Substitutions in an antibody Fv against a DUF7768 domain-containing protein

Target, a DUF7768 domain-containing protein from Lachnospiraceae (possibly one domain of it): MKKVFISSPFRGDVECNTEKARGYSRAAYEEGCIPIAPHLLFPQFLNEDEEKERAAGIAMGLELMLDCDEVWVFGTATEGMEQEIRFAVEHGKHLWFKELPEGGAEL

Starting Fv, numbered sequentially along each chain: VH: QVQLVQSGAEVKKPGASVKVSCKAFGYTFTKSSLHWVRQAPGQGLEWVGWILPRIGITRYAQKFQGRVTMTRDTSISTAYMELSRLRSDDTAVYYCAREAGDLIPGPLQYWGQGTMVTVSS VL: DIQMTQSPSSVSASVGDRVTIACQASQSISDFLNWYQQRPGKAPQLLIYKATSLQSGVPSRFSGSGSGTDFTLTINSLQPEDFATYYCQQYYSQLYTFGGGTKLEIK

Predicted complex (target, then binder):
């Protein structure tokens, strides 16, 4: 099964961005892929407002990206997403800039 | 309708530099990579490199490392390729080309008209 | 670098003929191979992407086959407008490479 890294906004409207990221991850599942969405995982136990913990979350996310087959980018690139795109390019990952509708699957 | 419009022909002496422009119309300039491909008279296609306008990251063919610089100005949807320390064997038509869709790497779907660069003493 | 070797370098054929052009990669590129047509004095045009997919507007007499290292472009029932130069190109790597080209000439 193909592993895909989900790159999408998190900071700003965190609740809205988290819901969108769930939808993007659902879309990857529906295409038969394994979605890897660090911004759906790490904020459950890391504080994004702490500089050290945000940096750790980004670093751990990039390590997970090394094990992914593709990177799927949704929405306008933020500073964190630009880091992810640069890392993906530097490591020869295939990038998809997706234009999926806003909003994730409702639960 | 996607269109790539390149700057006009250039005549240069050996050792000079040339900067070719490529203005994009009909698509969101920052969504796709833009490539440069050259063709010497009577020769095949040679890939020079690409730029991702969204963040300015570039990749160059090893042959051109240290001599080529690709840049962009997103405010006017324009990409640039600058080639320095020109030699007579840099004489070629230089094309810009847009990667198809929203994927990297992708096929080169749309091509500019080409810019003839002539290097002669 | 992934090297692409095209053969033959030129071929003479008549209208109505079936022509095949071969392209070999120095390593597996899966199906990430494009074919381009270039008429004299014109920019190249994409014919086939992903080894076998016809670009929109390309006549069905063109077909592509192969995967891995060995690829073929086939033109069935050659037409006058098909006399051009054909290039294969890999995009498995972010560092693209072209084959040397195959010039198709009128016999």
């Amino acid at each position: 099964m193909k592993k895909v890294f989900i790159s999408s906004p998190f900071r700003g409207d965190v609740e809205c961005n988290t819901e969108k990221a769930r939808g993007y991850s659902r879309a990857a599942y529906e295409e038969g892929c394994i979605p890897i969405a660090p911004h759906l995982l790490f904020p459950q136990f890391l504080n994004e407002d702490e500089e050290k913990e945000r940096a750790a979350g980004i670093a751990m996310g990039l390590e997970l990206m090394l094990d992914c087959d593709e990177v799927w980018v949704f929405g306008t690139a933020t500073e964190g997403m630009e880091q992810e795109i640069r890392f993906a390019v530097e490591h020869g990952k295939h990038l998809w800039f997706k234009e999926l509708p806003e909003g994730g699957a409702e639960l | 309708q996607v269109q790539l419009v390149q700057s006009g022909a250039e005549v240069k002496k050996p050792g000079a530099s040339v900067k070719v422009s490529c203005k994009a119309f009909g698509y969101t300039f920052t969504k796709s990579s833009l490539h440069w491909v050259r063709q010497a008279p009577g020769q095949g296609l040679e890939w020079v490199g690409w730029i991702l306008p969204r963040i300015g990251i570039t990749r160059y063919a090893q042959k051109f490392q240290g001599r080529v610089t690709m840049t962009r100005d997103t405010s006017i949807s324009t990409a640039y390729m600058e080639l320095s320390r020109l030699r007579s064997d840099d004489t070629a038509v230089y094309y810009c080309a847009r990667e198809a869709g929203d994927l990297i790497p992708g096929p080169l779907q749309y091509w500019g008209q080409g810019t003839m660069v002539t290097v002669s003493s | 670098d992934i090297q692409m070797t095209q053969s033959p370098s030129s071929v003479s054929a008549s209208v109505g003929d079936r022509v095949t052009i071969a392209c070999q990669a120095s390593q597996s590129i899966s199906d990430f191979l494009n074919w381009y047509q270039q008429r004299p004095g014109k920019a190249p045009q994409l014919l086939i992407y992903k080894a076998t997919s016809l670009q929109s507007g390309v006549p069905s007499r063109f077909s592509g086959s192969g995967s891995g290292t060995d690829f073929t472009l086939t033109i069935n029932s050659l037409q006058p407008e098909d006399f051009a130069t054909y290039y294969c190109q890999q995009y498995y790597s972010q560092l693209y490479t072209f084959g040397g080209g195959t010039k198709l000439e009128i016999k």

None of these binders was made or assayed; all structures and effects on binding are predictions.

1. The first candidate carried VH D102I in CDR-H3, where the aspartate had formed a backbone-to-backbone hydrogen bond with F97 on a target strand. By the model, binding was about as likely as before, and the starting Fv remained the working design. Isoleucine kept the bond and added packing against target F97 and K98. The useful contact here seemed to come from the main chain, which either residue could supply.

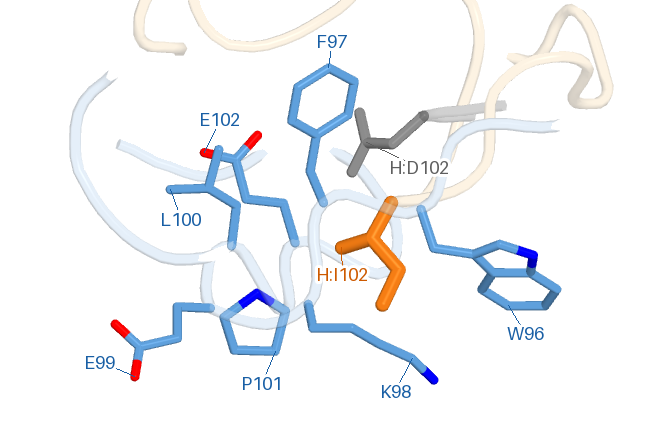
VH D102I beside target W96 through E102, with the old side chain in gray, the new one in orange and the target's residues in blue. Each close-up shows one of several predicted models, with close polar atoms joined by dashes; the text counts only contacts that most of the models share.

2. VH K31E+I55T+D102L altered all three heavy-chain loops. K31 in CDR-H1 had formed a salt bridge with target E99, and D102 had bonded to target F97. I55 in CDR-H2 had rested on E82 and I85 of a target helix, with a backbone hydrogen bond to target R86. The candidate was computed to be strongly unfavorable and was dropped. It could not be placed reliably on the target. Charge repulsion at target E99 and poorer cover of the helix were both plausible causes.

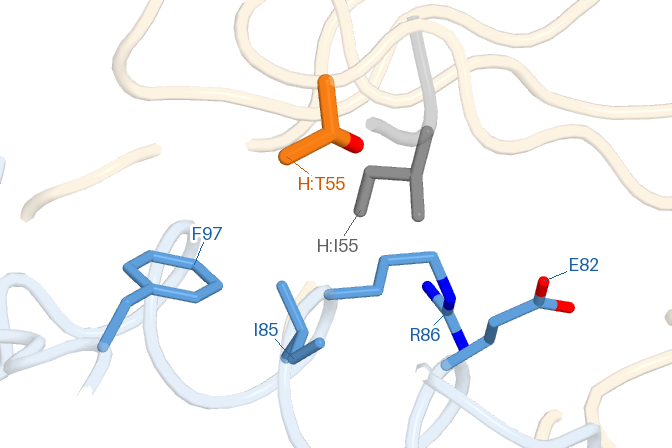
VH I55T with target E82, I85, R86 and F97.

3. This candidate combined VH K31R+L103E with VL F32Y in CDR-L1. The lysine had paired with target E99, the leucine had lain against target W96, and the phenylalanine against target H94. More likely to bind by the model, it became the working design. VH E103 stayed on W96 and added a hydrogen bond to H94, VL Y32 kept the ring contact, and VH R31 only grazed target F97 and E99. The new bond may have helped, but no substitution was tested alone.

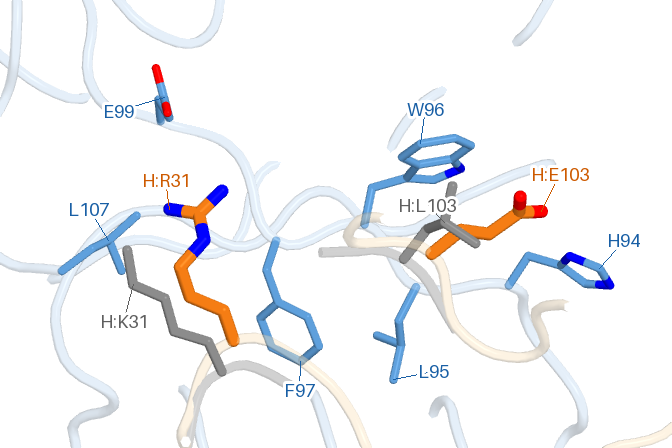
VH K31R+L103E with target H94 through F97, E99 and L107.

4. VH R31S replaced the arginine that lightly touched target F97 and E99. The change was computed to be neutral and was not kept. Serine brushed the same two residues, suggesting that a long, charged side chain contributed little in this arrangement.

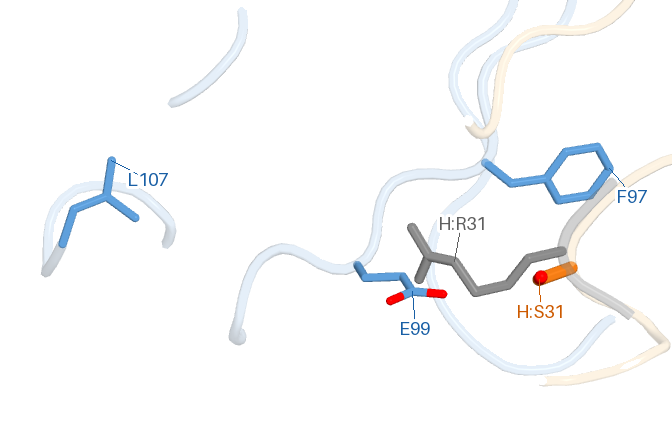
VH R31S near target F97, E99 and L107.

5. VH D102G+E103L removed two acids from CDR-H3. D102 had packed on target F97 and bonded to its backbone, while E103 had engaged target H94 and W96. The pair was computed to be favorable and was carried forward. The Fv shifted on the target, with glycine keeping the backbone bond and the restored leucine lying on W96. The bond to H94 was therefore dispensable. Less negative charge here, or the backbone freedom of glycine, may have let the loop settle better.

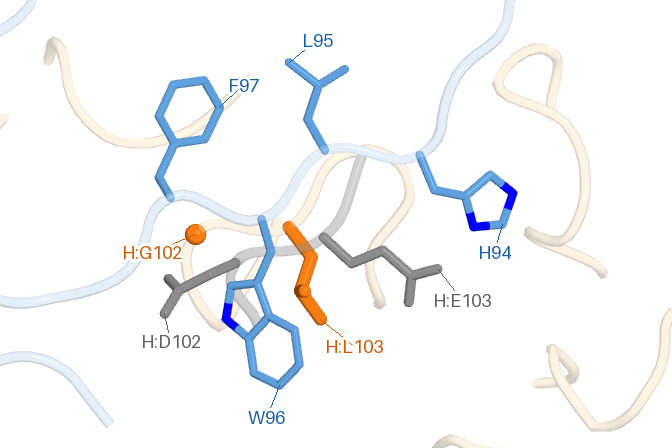
VH D102G+E103L along target H94, L95, W96 and F97.

6. In VH I55N+G102I, the old isoleucine had covered target E82, I85 and R86, and the glycine had bonded to target F97. The model made this candidate far less likely to bind, and it was set aside. No dependable complex emerged. Since isoleucine at VH 102 had been tolerated in candidate 1, suspicion fell more on placing a polar asparagine against the helix.

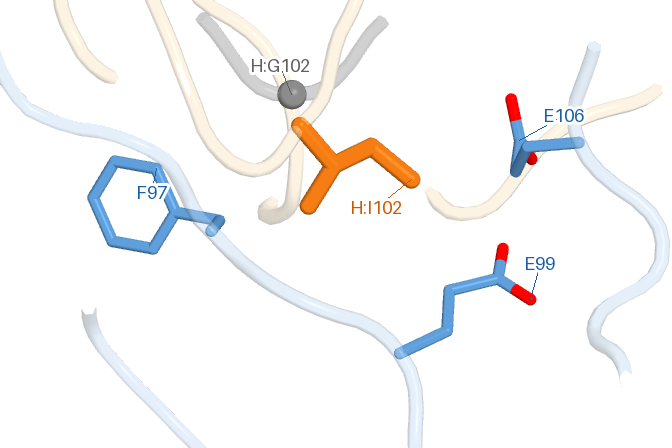
VH G102I, laid onto the working design's pose, with target F97, E99 and E106.

7. VH G101V + VL Y32S changed a CDR-H3 glycine that skimmed target W96 and F97 and the tyrosine resting on target H94. The combination was computed to be unfavorable, so the working design stood. Neither new residue held a steady contact, although VH R54 gained packing on target F97 and a hydrogen bond to the backbone of target G75. Either the lost ring or the constraint of a branched valine could have been responsible.

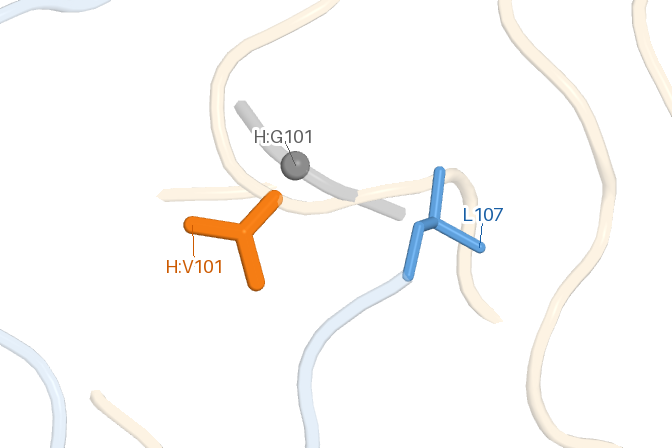
VH G101V with target L107.

8. VH G101T changed only that glycine at the fringe of target W96 and F97. Binding was about equally likely by the model, and glycine was retained. Threonine made glancing contact with target P101 and E106, while VH R54 moved from target A77 to F97. The position apparently had room for a branched side chain, which hinted that VL Y32S had contributed to the previous result.

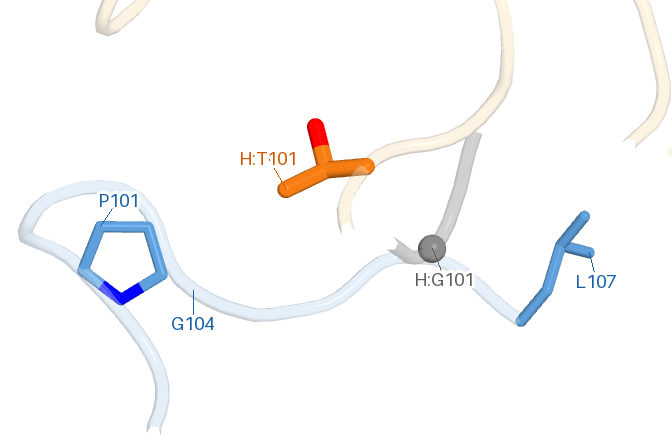
VH G101T with target P101, G104 and L107.

9. VH G102S+L103R + VL Y32R replaced the residues touching target F97, W96 and H94, respectively. The computed effect was roughly neutral, and the working design stayed. VH S102 kept the backbone pairing and added hydrogen bonds to target W96, F97 and E106. VH R103 still lay on W96, and the backbone of VH T28 bonded to target E102, but VL R32 found no lasting partner. Gains and losses may have cancelled, and exposed hydrogen bonds often add little because they replace bonds to water.

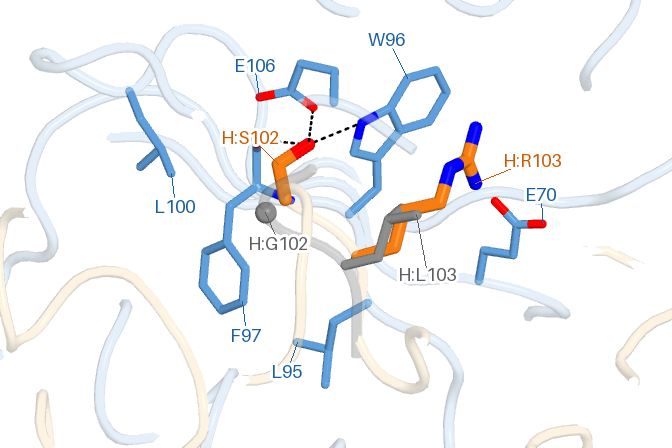
VH G102S+L103R with target E70, L95 through F97, L100 and E106.

10. VH L103Q+I104V+P105G changed three consecutive CDR-H3 residues. L103 had covered target W96, and P105 target H94. I104 had packed on target L95 and F97 while pairing with the L95 backbone. This candidate was less likely to bind, by the model, and was discarded. Glutamine still met W96, but valine lost F97, and glycine traded packing for a backbone bond to H94. The pose shifted, giving VH R54 a salt bridge to target E82 but costing helix packing and bringing VL K50 near the like-charged target K2. A smaller, more flexible loop surface probably fitted less well.

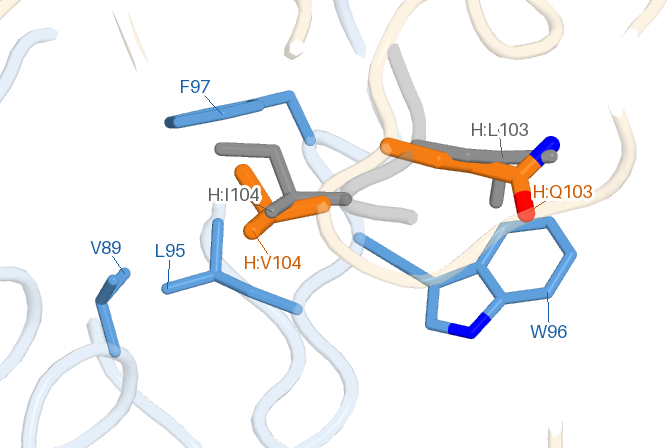
VH L103Q+I104V with target V89, L95, W96 and F97.

11. VH I104V+P105A again replaced the isoleucine on target L95 and F97 and the proline on target H94. It was computed to be unfavorable and was not adopted. Valine kept the isoleucine's contacts this time, whereas alanine made no consistent one. Both candidates that changed this pair thus pointed to a role for the proline ring, though the shorter valine could have shared the blame.

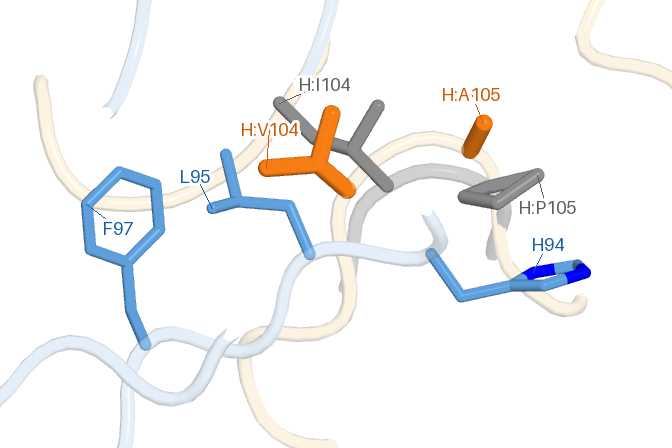
VH I104V+P105A with target H94, L95 and F97.

12. Next came VH R31Y+R59I + VL Q94E. R31 had lain loosely by target F97 and E99, and R59 in CDR-H2 had packed on target V89 and bonded to its backbone. Q94 in CDR-L3 had touched target V89 and G92 and bonded to the backbone of target K93. Binding became much less likely in the model, and the working design was unchanged. There was no trustworthy pose to inspect. Neither isoleucine nor charged glutamate can donate a side-chain hydrogen bond, so two anchors on the target backbone were probably lost.

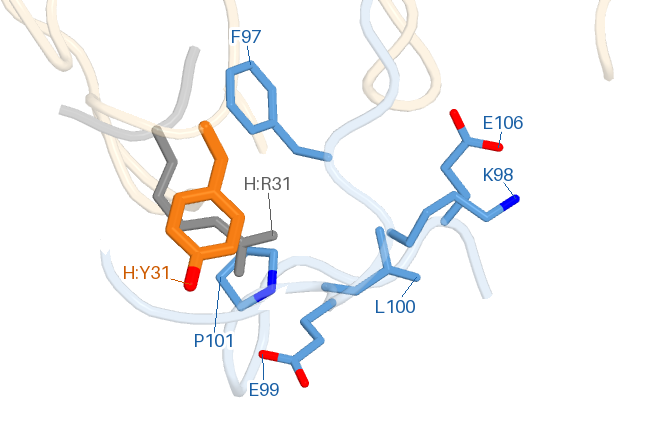
VH R31Y with target F97 through P101 and E106.

13. VH I55K+L103V exchanged the isoleucine on target E82, I85 and R86 and the leucine on target W96. The pair was computed to be highly unfavorable and was rejected. The Fv's placement became uncertain. Lysine may have been a poor match for nonpolar I85 and positive R86, while valine may have been too short to cover W96.

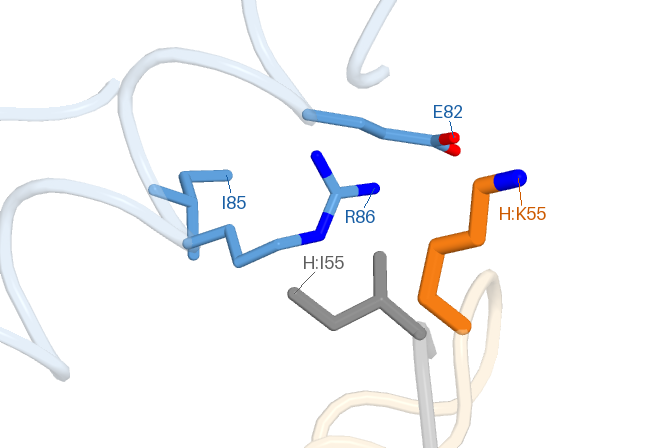
VH I55K with target E82, I85 and R86.

14. VH R54P+I57E lay in CDR-H2, where the arginine had touched target A77 and the isoleucine target R86 and V89. The model found little difference in the likelihood of binding, and neither substitution was kept. In a shifted pose, proline packed on target F97 and glutamate scarcely reached the helix. VH R31 gained contacts with target F97 and K98, while VH R59, VH I104 and VL Y92 each lost one. The rearrangement seemed to compensate for the missing packing.

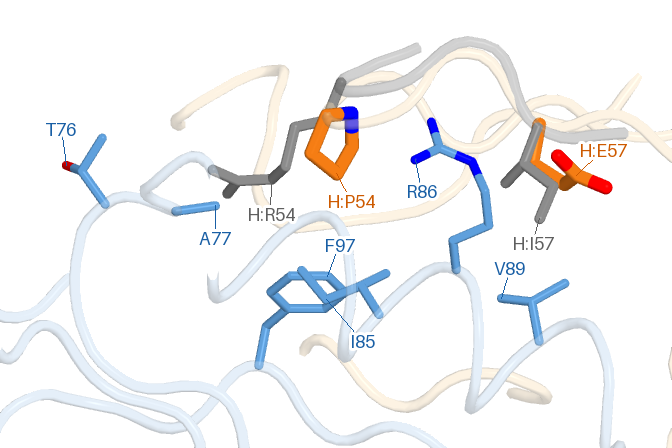
VH R54P+I57E with target T76, A77, I85, R86, V89 and F97.

15. VH G102S + VL Y91I+Y92F changed the glycine paired with target F97 and two CDR-L3 tyrosines. Y91 had only brushed target H94, whereas Y92 had bonded to it through its own backbone. By the model, the candidate was far less likely to bind, and it went no further. No clear binding mode was found. Serine had been accommodated in candidate 9, so a disturbed CDR-L3 was the likelier explanation.

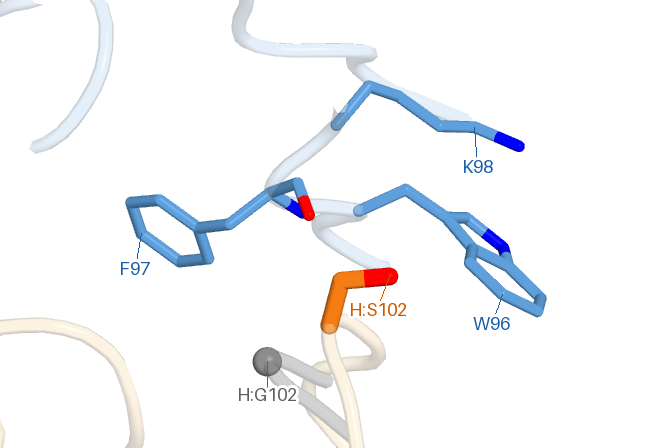
VH G102S with target W96, F97 and K98.

16. VL Q94L replaced the glutamine that lay against target V89 and G92 and bonded to the backbone of target K93. This substitution was computed to be unfavorable, and glutamine stayed. Leucine preserved the packing but lost the hydrogen bond. As a single change, it gave fairly direct evidence that the amide mattered where the target helix gives way to a loop.

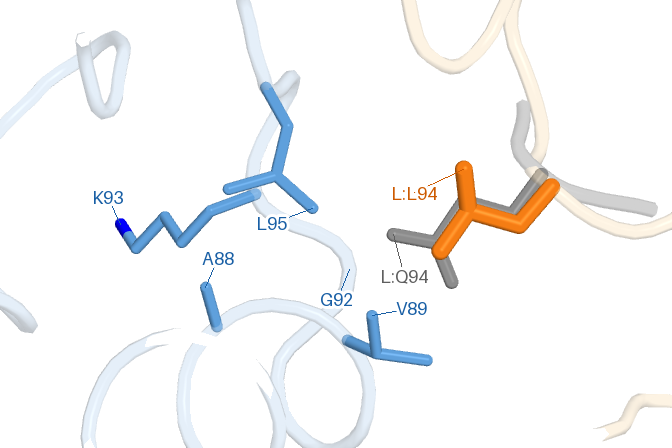
VL Q94L with target A88, V89, G92, K93 and L95.

17. In VH L52D + VL Y32R+Y92F, the CDR-H2 leucine had lightly touched target I85 and F97, and both tyrosines had contacted target H94. The set was computed to be very unfavorable and was abandoned. It yielded no reliable structure. VL Y32R had been tolerated in candidate 9, leaving a charge beside nonpolar target residues, or VL Y92F as in candidate 15, as the likelier causes.

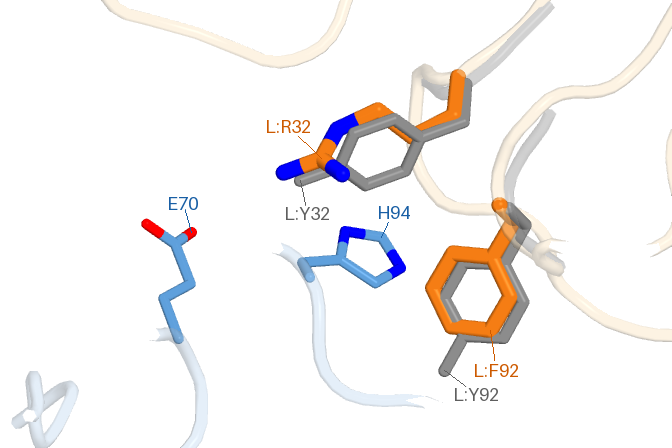
VL Y32R+Y92F, laid onto the working design's pose, with target E70 and H94.

18. VH G101D put an acid in place of the glycine bordering target W96 and F97. The candidate was far more likely to bind, by the model, and became the working design. Aspartate itself hardly touched those residues, but VH R31 gained a hydrogen bond to the F97 backbone. The contacts did not explain so large an effect; the aspartate may have helped organize the neighboring loops.

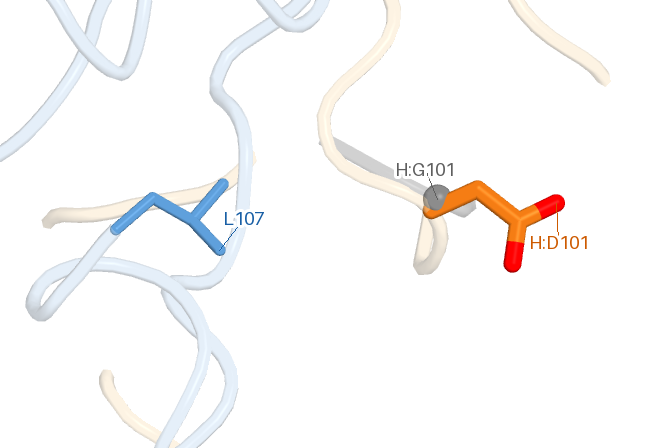
VH G101D with target L107.

Candidate 18 was the best design overall. It differed from the start by VH K31R+G101D+D102G + VL F32Y, had a confidently predicted interface, and was far more likely to bind, by the model.

Final sequence: VH: QVQLVQSGAEVKKPGASVKVSCKAFGYTFTRSSLHWVRQAPGQGLEWVGWILPRIGITRYAQKFQGRVTMTRDTSISTAYMELSRLRSDDTAVYYCAREADGLIPGPLQYWGQGTMVTVSS VL: DIQMTQSPSSVSASVGDRVTIACQASQSISDYLNWYQQRPGKAPQLLIYKATSLQSGVPSRFSGSGSGTDFTLTINSLQPEDFATYYCQQYYSQLYTFGGGTKLEIK

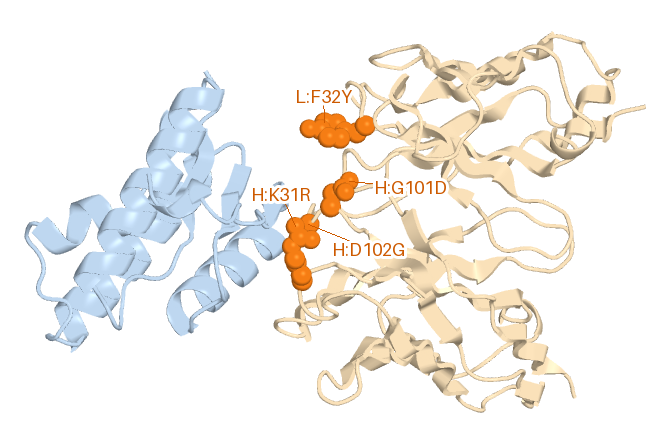
The whole final complex, with the target in pale blue, the binder in pale orange and the side chains that differ from the start as orange spheres.

The predictions favored a binder that held both the target's L95 to F97 strand and its E82 to V89 helix. Along the strand, VH G102 and I104 supplied backbone hydrogen bonds, while nonpolar VH L103, I104 and P105 covered target H94 through F97. VH 102 and 103 accepted several side chains, but shrinking VH 104 and 105 together was disfavored. Aspartate at VH 101 was the one substitution computed to help on its own, in a design where VH R31 bonded to the target F97 backbone and formed a salt bridge with target E99.

On the helix, the predictions favored nonpolar VH I55, with VH W50, I57 and R59 around target V89 and the arginine donating a hydrogen bond. In the adjoining target loop, they favored the amide of VL Q94 at the K93 backbone and VL Y92 at H94, with the ring at VL 32 apparently more replaceable. The changes to avoid were removal of the VL Q94 hydrogen bond, polar or charged residues at VH 55, and loss of VL Y92, although the last two were seen only alongside other substitutions.